Biochemist: The target is a bestrophin family protein from Moraxellaceae, possibly just one domain: MGFRNNACYDRWWEGRKLWGALIANTRHLSRDSHFLHDDDRRAILVYMLIFVNLFRDRLRHQKLPVERFADYLDIDDKDKDELNTLIRQHINAPQVVLERMQHRLIHAVKSGQISDIIYTSIQRHIIEMGNIQAG

The starting binder is a nanobody: QVQLVESGGGLVQAGGTLKLSCAASGSTSNILQLAWYRQAPGKQRELVASITGGGRTKYADSVKGRFTISKDNAENTLYLRMNSLKPEDTAVYYCKAPDISEIDLIDYWGQGTQVTVSS

A model of the two together, with the target as the first chain:
């Protein structure tokens, strides 16, 4: 029950704190993404769901069918198959998902849909998701 | 919270036409797509057609070319126009809306509307 049990408890408690931070961040992203056109907002939110569920599966050591969310993305079959493969492997999928969210925001700025100030406001939430994942 | 109410079902002869409506109310901003499902007696509920917020449509093979899904964003209403109806289209038709809930999807369903196609 000595040092090893204390390290397991500390890791468990840190996971709980990180999960709470992630949930709070998803609420901010859901609110702030209303600046986007509906299609871009939905894509961002679907990627958010994939990310959150990948993180949860890591914390619980479970493998729930996260691939079901990819059906709501408007991407070609090749890109969807690639993403689902990464999801099943749990290797790079969270970082790929964050990159895809970032690319949607960059496109929105370049097309004039949102300003660079609004981009920075929304991007902050994606950066925080990455920080939470690294912890 | 999302509420879905279907209407427009009824009895029609084979070859006929019906138009189903599904009125959506409540907090609809997080709905990912809208869909029509149907359930014939003794069978499992099956997808008939779906439409995304961006307007992309998807149809079951059994209804392609005969059914048309559409939506009116201003009225938050989903439609299914059913042409060339067959007896095998007889079923309860349900409207479905998957909604985002922080960490998952919550499926909202309407009460269903009966479509009966006589031979």
């Amino acid at each position: 029950m000595g040092f090893r049990n204390n390290a397991c408890y500390d890791r468990w408690w840190e996971g709980r704190k990180l999960w709470g931070a992630l949930i709070a961040n998803t609420r901010h992203l859901s609110r702030d993404s209303h600046f986007l056109h509906d299609d871009d907002r939905r894509a961002i939110l679907v990627y958010m769901l994939i990310f959150v569920n990948l993180f949860r599966d890591r914390l619980r050591h479970q493998k729930l069918p996260v691939e079901r969310f990819a059906d709501y993305l408007d991407i070609d079959d090749k890109d969807k198959d690639e993403l689902n493969t990464l999801i099943r492997q749990h290797i790079n999928a969270p970082q790929v998902v964050l990159e895809r969210m970032q690319h949607r925001l960059i496109h929105a700025v370049k097309s004039g849909q949102i300003s660079d100030i609004i981009y920075t406001s929304i991007q902050r939430h994606i950066i925080e998701m990455g920080n939470i994942q690294a912890g | 919270q999302v509420q879905l109410v279907e209407s427009g079902g009824g009895l029609v002869q084979a070859g006929g036409t019906l138009k189903l409506s599904c009125a959506a109310s409540g907090s609809t901003s997080n709905i990912l797509q809208l869909a029509w499902y149907r359930q014939a007696p003794g069978k499992q509920r099956e997808l008939v057609a779906s439409i995304t917020g961006g307007g992309r449509t998807k149809y079951a093979d059994s209804v392609k070319g005969r059914f048309t899904i559409s939506k009116d964003n201003a009225e938050n209403t989903l439609y299914l126009r059913m042409n060339s109806l067959k007896p095998e289209d007889t079923a309860v038709y349900y409207c479905k809306a998957p909604d985002i809930s922080e960490i998952d999807l919550i499926d909202y369903w309407g009460q269903g509307t009966q479509v009966t196609v006589s031979s």

Where do they meet?

Structural biologist: On a mostly helical surface. The binder's CDR1 lies against target R41, R42, V46 and Y72, while CDR2 reaches the acidic D39 and D74. CDR3 covers a hydrophobic target patch including W19, L45, L49 and V52, flanked by R27 and R68. Numbering is sequential along each chain, with no antibody scheme. All structures and binding effects here are computed, not measured.

Biochemist: What do the binder mutations I31G, E102D and L105Q do together?

Structural biologist: They are predicted to impair binding severely. In the parent sequence, our running best, I31 makes a backbone hydrogen bond to target R42, E102 pairs with target R27, and L105 rests on target L49, F69 and Y72. This design has no reliable pose. A polar glutamine may suit that patch poorly, but its effect isn't isolated.

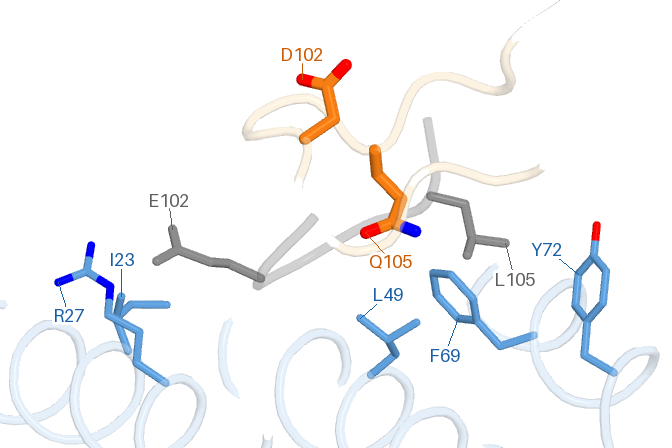
L105Q and E102D are overlaid on the parent pose, with old side chains gray, new ones orange, and target residues, including R27, L49 and Y72, blue. These views use one predicted model apiece and draw its polar contacts as dashes; the discussion ignores those that don't recur across predictions.

Biochemist: And I31E, R56N and E102S?

Structural biologist: Again, predicted binding is greatly impaired, and the binder's placement is uncertain. Neutral side chains at 56 and 102 cannot keep the salt bridges to target D74 and R27, which may contribute.

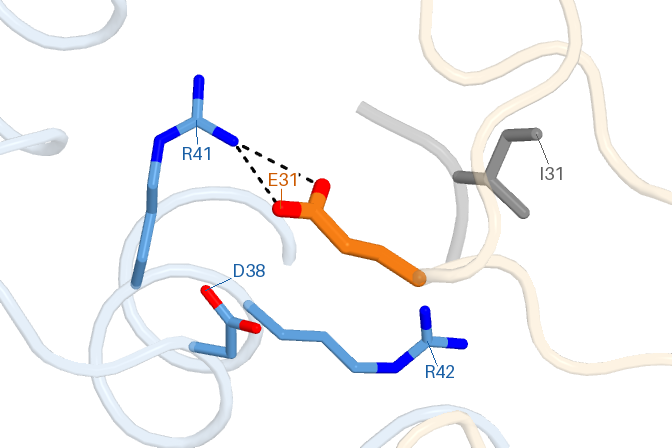
I31E is shown with target D38, R41 and R42.

Biochemist: What about I103F alone, in CDR3?

Structural biologist: Predicted binding is essentially unchanged. Phenylalanine keeps the contact with target W19 and the backbone hydrogen bond to target N53, but loses V52. The parent sequence stays.

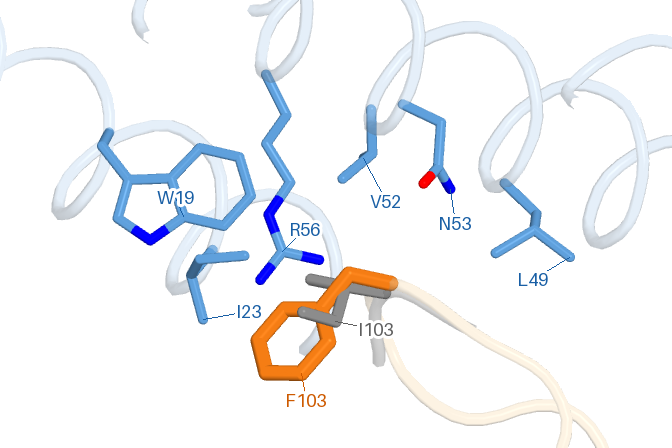
I103F is shown with target W19, V52 and N53.

Biochemist: And the larger I103W?

Structural biologist: Also neutral for predicted binding, so it isn't kept. Tryptophan retains target W19 and N53 and trades V52 for I23, while binder I31 loses its hydrogen bond. Position 103 seems to accommodate aromatic bulk without profiting from it.

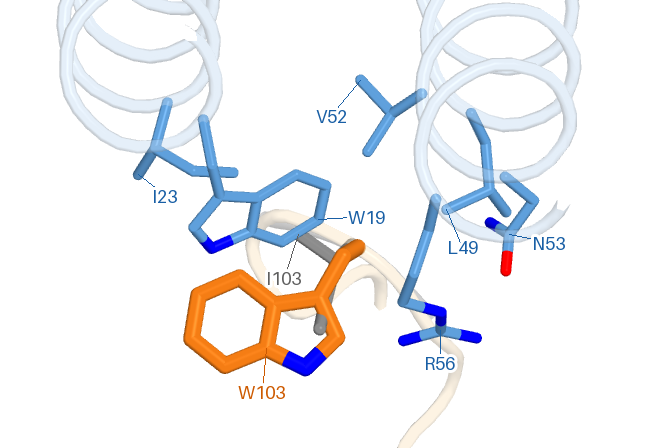
I103W is shown with target W19, I23 and N53.

Biochemist: What does R56K do in CDR2?

Structural biologist: It leaves predicted binding about level and isn't adopted. Arginine forms a salt bridge with target D74, whereas lysine only grazes D74 and I75, suggesting that this bridge is dispensable.

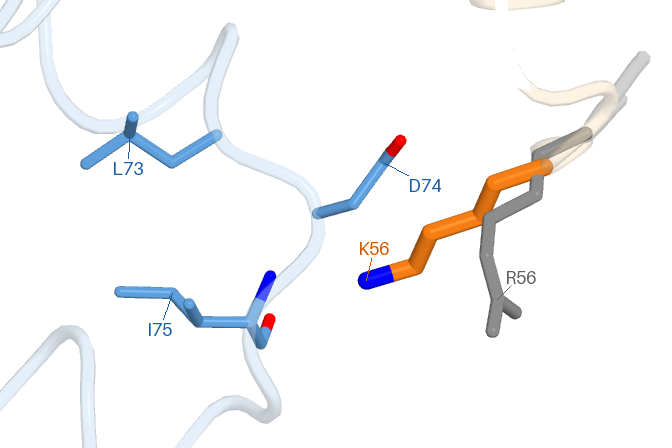
R56K is shown with target L73, D74 and I75.

Biochemist: And L32D, in CDR1?

Structural biologist: That mutation is predicted to impair binding. Leucine nestles among target R42, V46 and Y72, and with aspartate no dependable pose emerges. Burying a carboxylate there probably costs more than the nearby arginine repays.

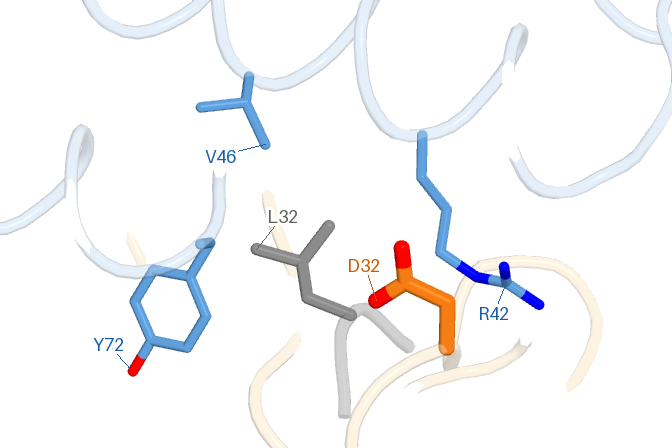
L32D is overlaid on the parent pose beside target R42, V46 and Y72.

Biochemist: How does G53N fare?

Structural biologist: Predicted binding hardly moves. Glycine only brushes target D39 and R42, while asparagine lies against R42. Binder S29, Q33 and G54 also gain hydrogen bonds to target R42, D71 and D74, respectively. These extra contacts bring no evident benefit, and glycine stays.

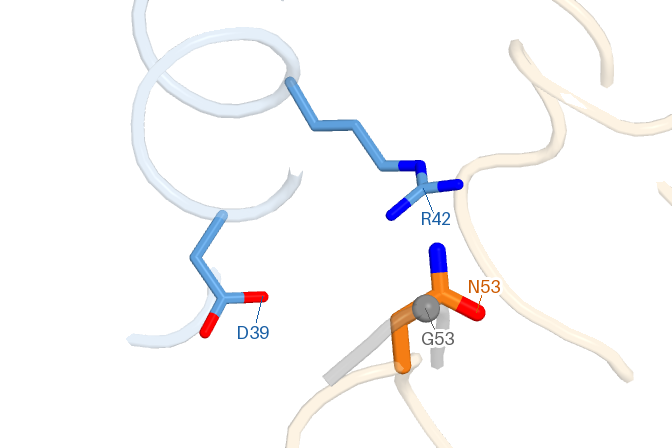
G53N is shown with target D39 and R42.

Biochemist: What about I100V, in CDR3?

Structural biologist: It is predicted to improve binding and joins the parent sequence. Both side chains sit against target L45 and L49, so the contacts don't explain the gain. Valine, one carbon smaller, may simply fit more comfortably.

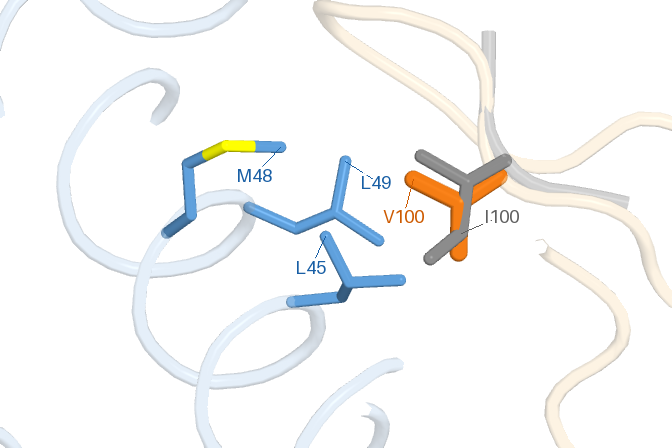
I100V is shown with target L45, M48 and L49.

Biochemist: On that background, what of L32A, S101H and I103Y?

Structural biologist: The prediction is sharply impaired binding, with no trustworthy pose. Alanine removes most of the side chain that meets target R42, V46 and Y72. Histidine adds bulk where serine skims target M48 and L49, and tyrosine changes the partner of target W19. Since other aromatics are tolerated at 103, I suspect the first two mutations more.

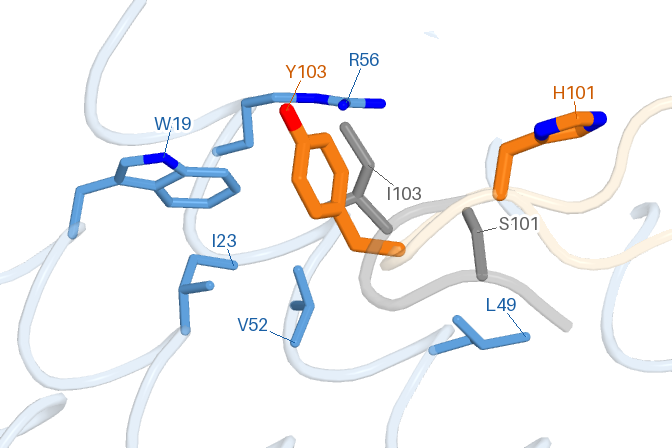
I103Y and S101H are shown with target W19, L49 and V52.

Biochemist: And S29G, I103L and L105K?

Structural biologist: These are predicted to impair binding heavily, and the design cannot be placed with confidence. Glycine could loosen CDR1 where S29 hydrogen-bonds to target R41, leucine reshapes the contact with target W19, and lysine brings charge toward target L49 and F69. Any could contribute.

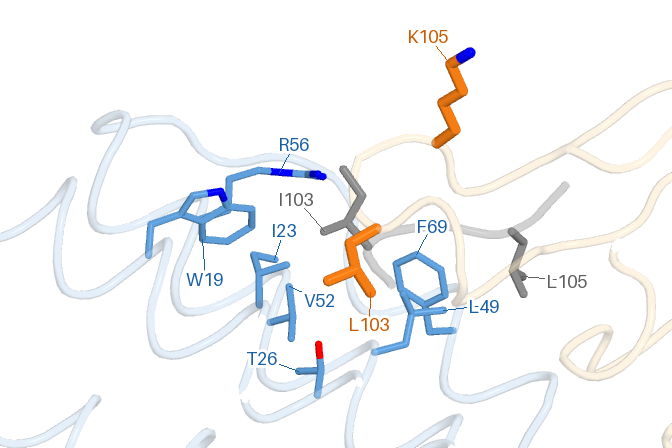
I103L and L105K are shown with target W19, L49 and F69.

Biochemist: How about Q33M, P98T and E102D?

Structural biologist: Predicted binding improves, and all three are carried forward. M33 and T98 lie against target Y72, as their predecessors do, and the shorter D102 keeps the salt bridge to target R27 with less packing. Binder I103 gains target I23, while binder R56 exchanges its D74 salt bridge for contact with target D76. Methionine may suit the tyrosine ring better than glutamine, but no mutation can be credited alone.

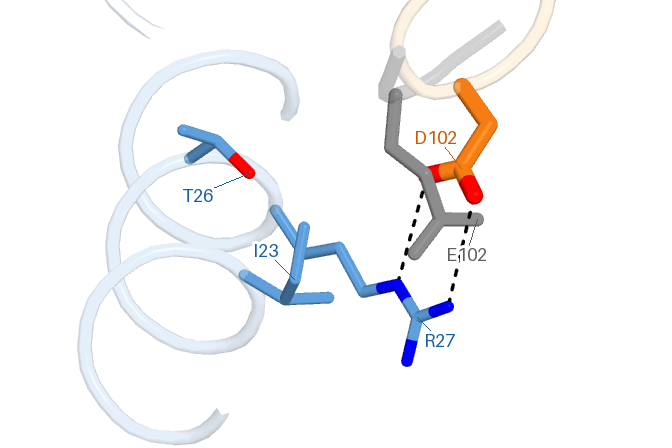
E102D is shown with target I23, T26 and R27.

Biochemist: What happens with D99A, D104E and L105R?

Structural biologist: This design is predicted to improve binding and becomes the parent sequence. Position 99 has no persistent contact either way. At 104, the salt bridge to target R68 gives way to a glancing contact with L49. R105 leaves target L49 and F69, keeps Y72 and forms a salt bridge with E67. Binder I103 trades target V52 and N53 for T26, and binder R56 returns to target D74, bonding to its backbone. Arginine's ability to lie against a ring while reaching an acid may help, though the mutations aren't separated.

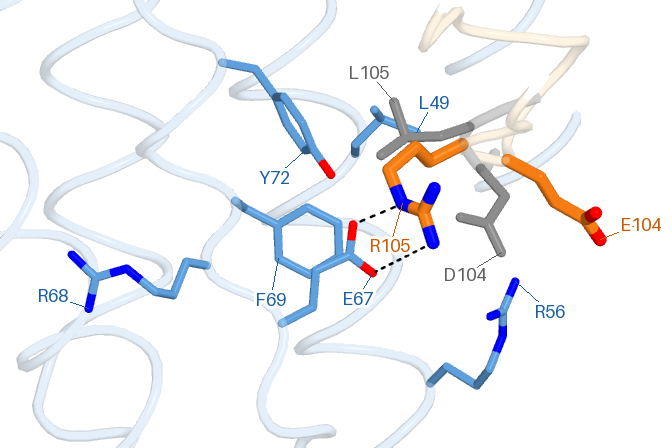
L105R and D104E are shown with target E67, R68 and Y72.

Biochemist: And L32F, G54D and V100F?

Structural biologist: A large impairment of binding is predicted, with no settled pose. The rings may crowd target V46 and Y72 at position 32, and target L45 and L49 at 100. G54 now makes a backbone hydrogen bond to target D74, so aspartate there could be repelled.

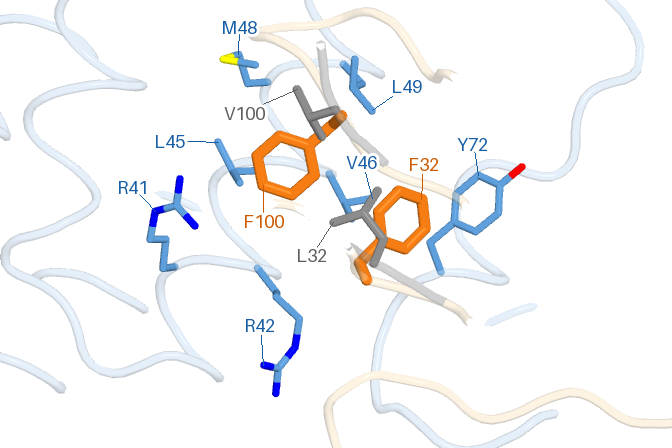
L32F and V100F are overlaid on the parent pose beside target L45, V46, L49 and Y72.

Biochemist: What about S29R, D102K and I103P?

Structural biologist: They are expected to impair binding drastically. Without a credible pose I can only infer why: arginine approaches target R41, and lysine turns the attraction to target R27 into repulsion. Proline may also distort the loop where I103 meets target W19, I23 and T26.

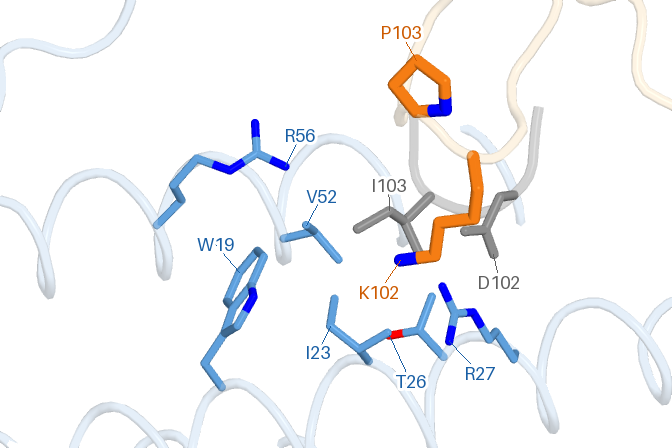
I103P and D102K are overlaid on the parent pose beside target W19, I23 and R27.

Biochemist: And L32M, G53D and R56L?

Structural biologist: Modelled binding is strongly impaired, leaving the pose unresolved. Methionine replaces a branched side chain against target V46 and Y72. Aspartate may disturb the backbone hydrogen bond G53 now makes to target R42, and leucine cannot reproduce arginine's bonds to the backbone of target D74 and I75.

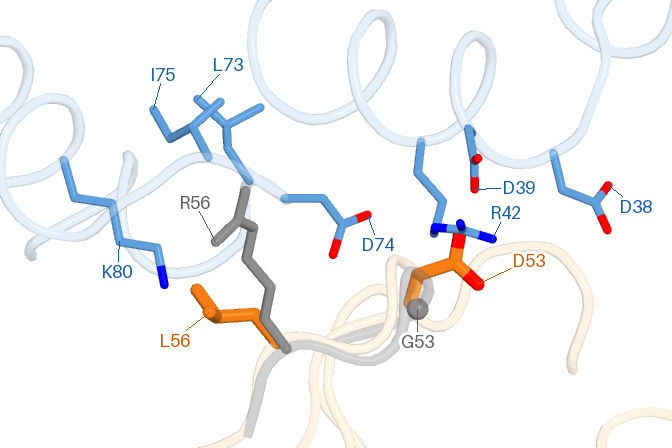
R56L and G53D are overlaid on the parent pose beside target R42, D74 and I75.

Biochemist: How do R56S, I103L and R105A fare?

Structural biologist: They are predicted to impair binding. Serine hydrogen-bonds to target D74 but loses I75. Leucine keeps target I23 and T26 while swapping W19 for M48. Alanine gives up the salt bridge to target E67 and scarcely reaches Y72. The losses plausibly add up.

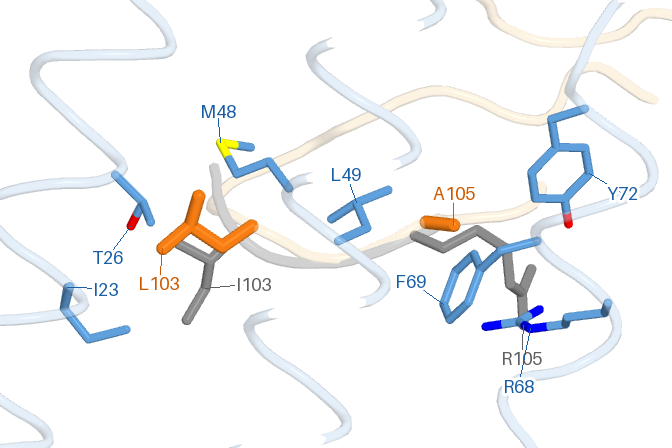
I103L and R105A are shown with target I23, T26, M48 and Y72.

Biochemist: What about N30R, G53S and E104D?

Structural biologist: Predicted binding is severely impaired. Position 30 loses its hydrogen bond to target R41 and merely grazes target S30. Serine rests against target R42 without glycine's backbone bond, and 104 remains peripheral. Binder R56 loses its bond to the D74 backbone and sits near the like-charged target K80, while I103 shifts from target T26 to V52. Weaker anchoring of CDR1 and CDR2 may be responsible.

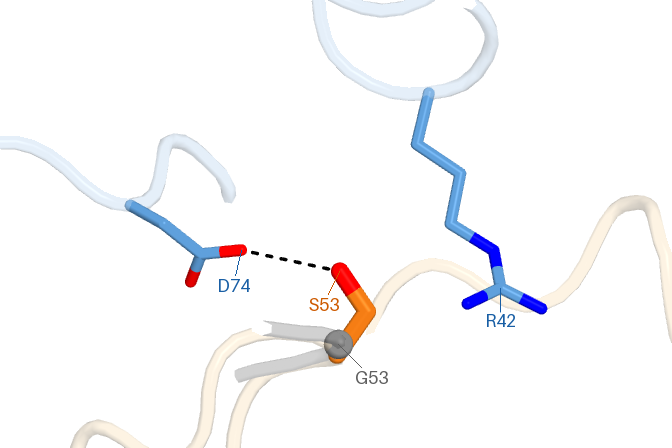
G53S is shown with target R42 and D74.

Biochemist: And G53E, T98F and I103N?

Structural biologist: This design is predicted to impair binding greatly and has no convincing pose. Glutamate and phenylalanine add bulk beside target R42 and Y72, respectively, while asparagine offers a polar amide to target W19 and I23. Crowding and lost hydrophobic contact are both plausible.

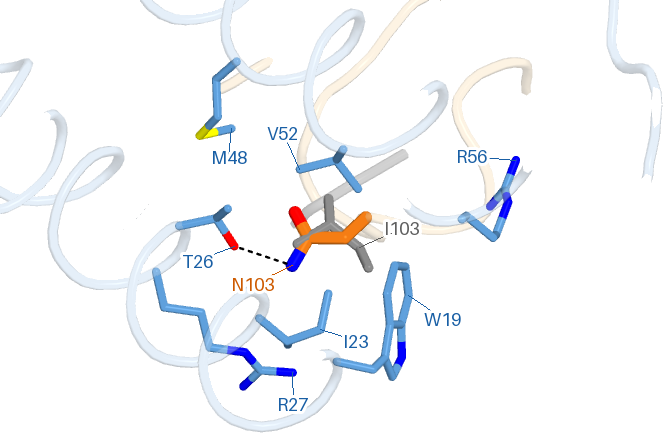
I103N is shown with target W19, I23 and T26.

Biochemist: Which design is best overall?

Structural biologist: The one carrying Q33M, P98T, D99A, I100V, E102D, D104E and L105R. Its predicted binding is far better than the starting binder's, and its interface is modelled confidently. Its sequence is: QVQLVESGGGLVQAGGTLKLSCAASGSTSNILMLAWYRQAPGKQRELVASITGGGRTKYADSVKGRFTISKDNAENTLYLRMNSLKPEDTAVYYCKATAVSDIERIDYWGQGTQVTVSS

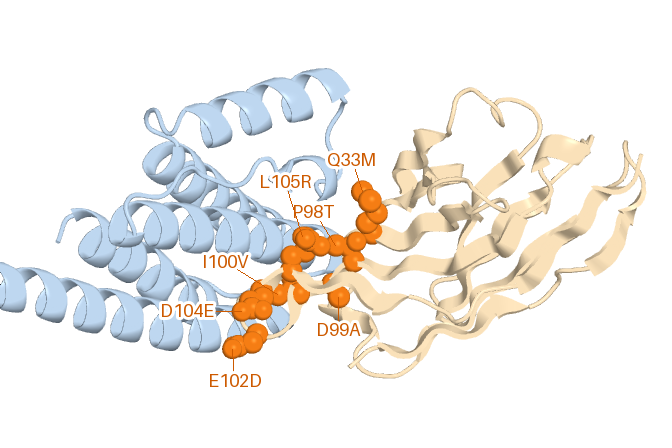
The whole final complex shows the target in pale blue and the binder in pale orange, with side chains that differ from the start as orange spheres.

Biochemist: So what does this target want from a binder?

Structural biologist: The predictions favor a closely fitted hydrophobic centre: leucine at 32 against target R42, V46 and Y72, and valine at 100 against target L45 and L49. Position 103, beside target W19, accepts isoleucine, phenylalanine or tryptophan. M33 and T98 also meet target Y72, while an acid at 102 pairs with target R27 and arginine at 105 with target E67, though those choices are supported only in combination. Binder S29, N30, T52, G53, G54 and R56 supply hydrogen bonds around target R41, R42, D74 and I75.

The predictions argue directly against aspartate at 32. Less certainly, because the mutations come in groups, they disfavor resizing L32, enlarging V100, reversing the charge at 102, putting proline or asparagine at 103, adding arginine at 29 or 30, and placing acids at 53 or 54.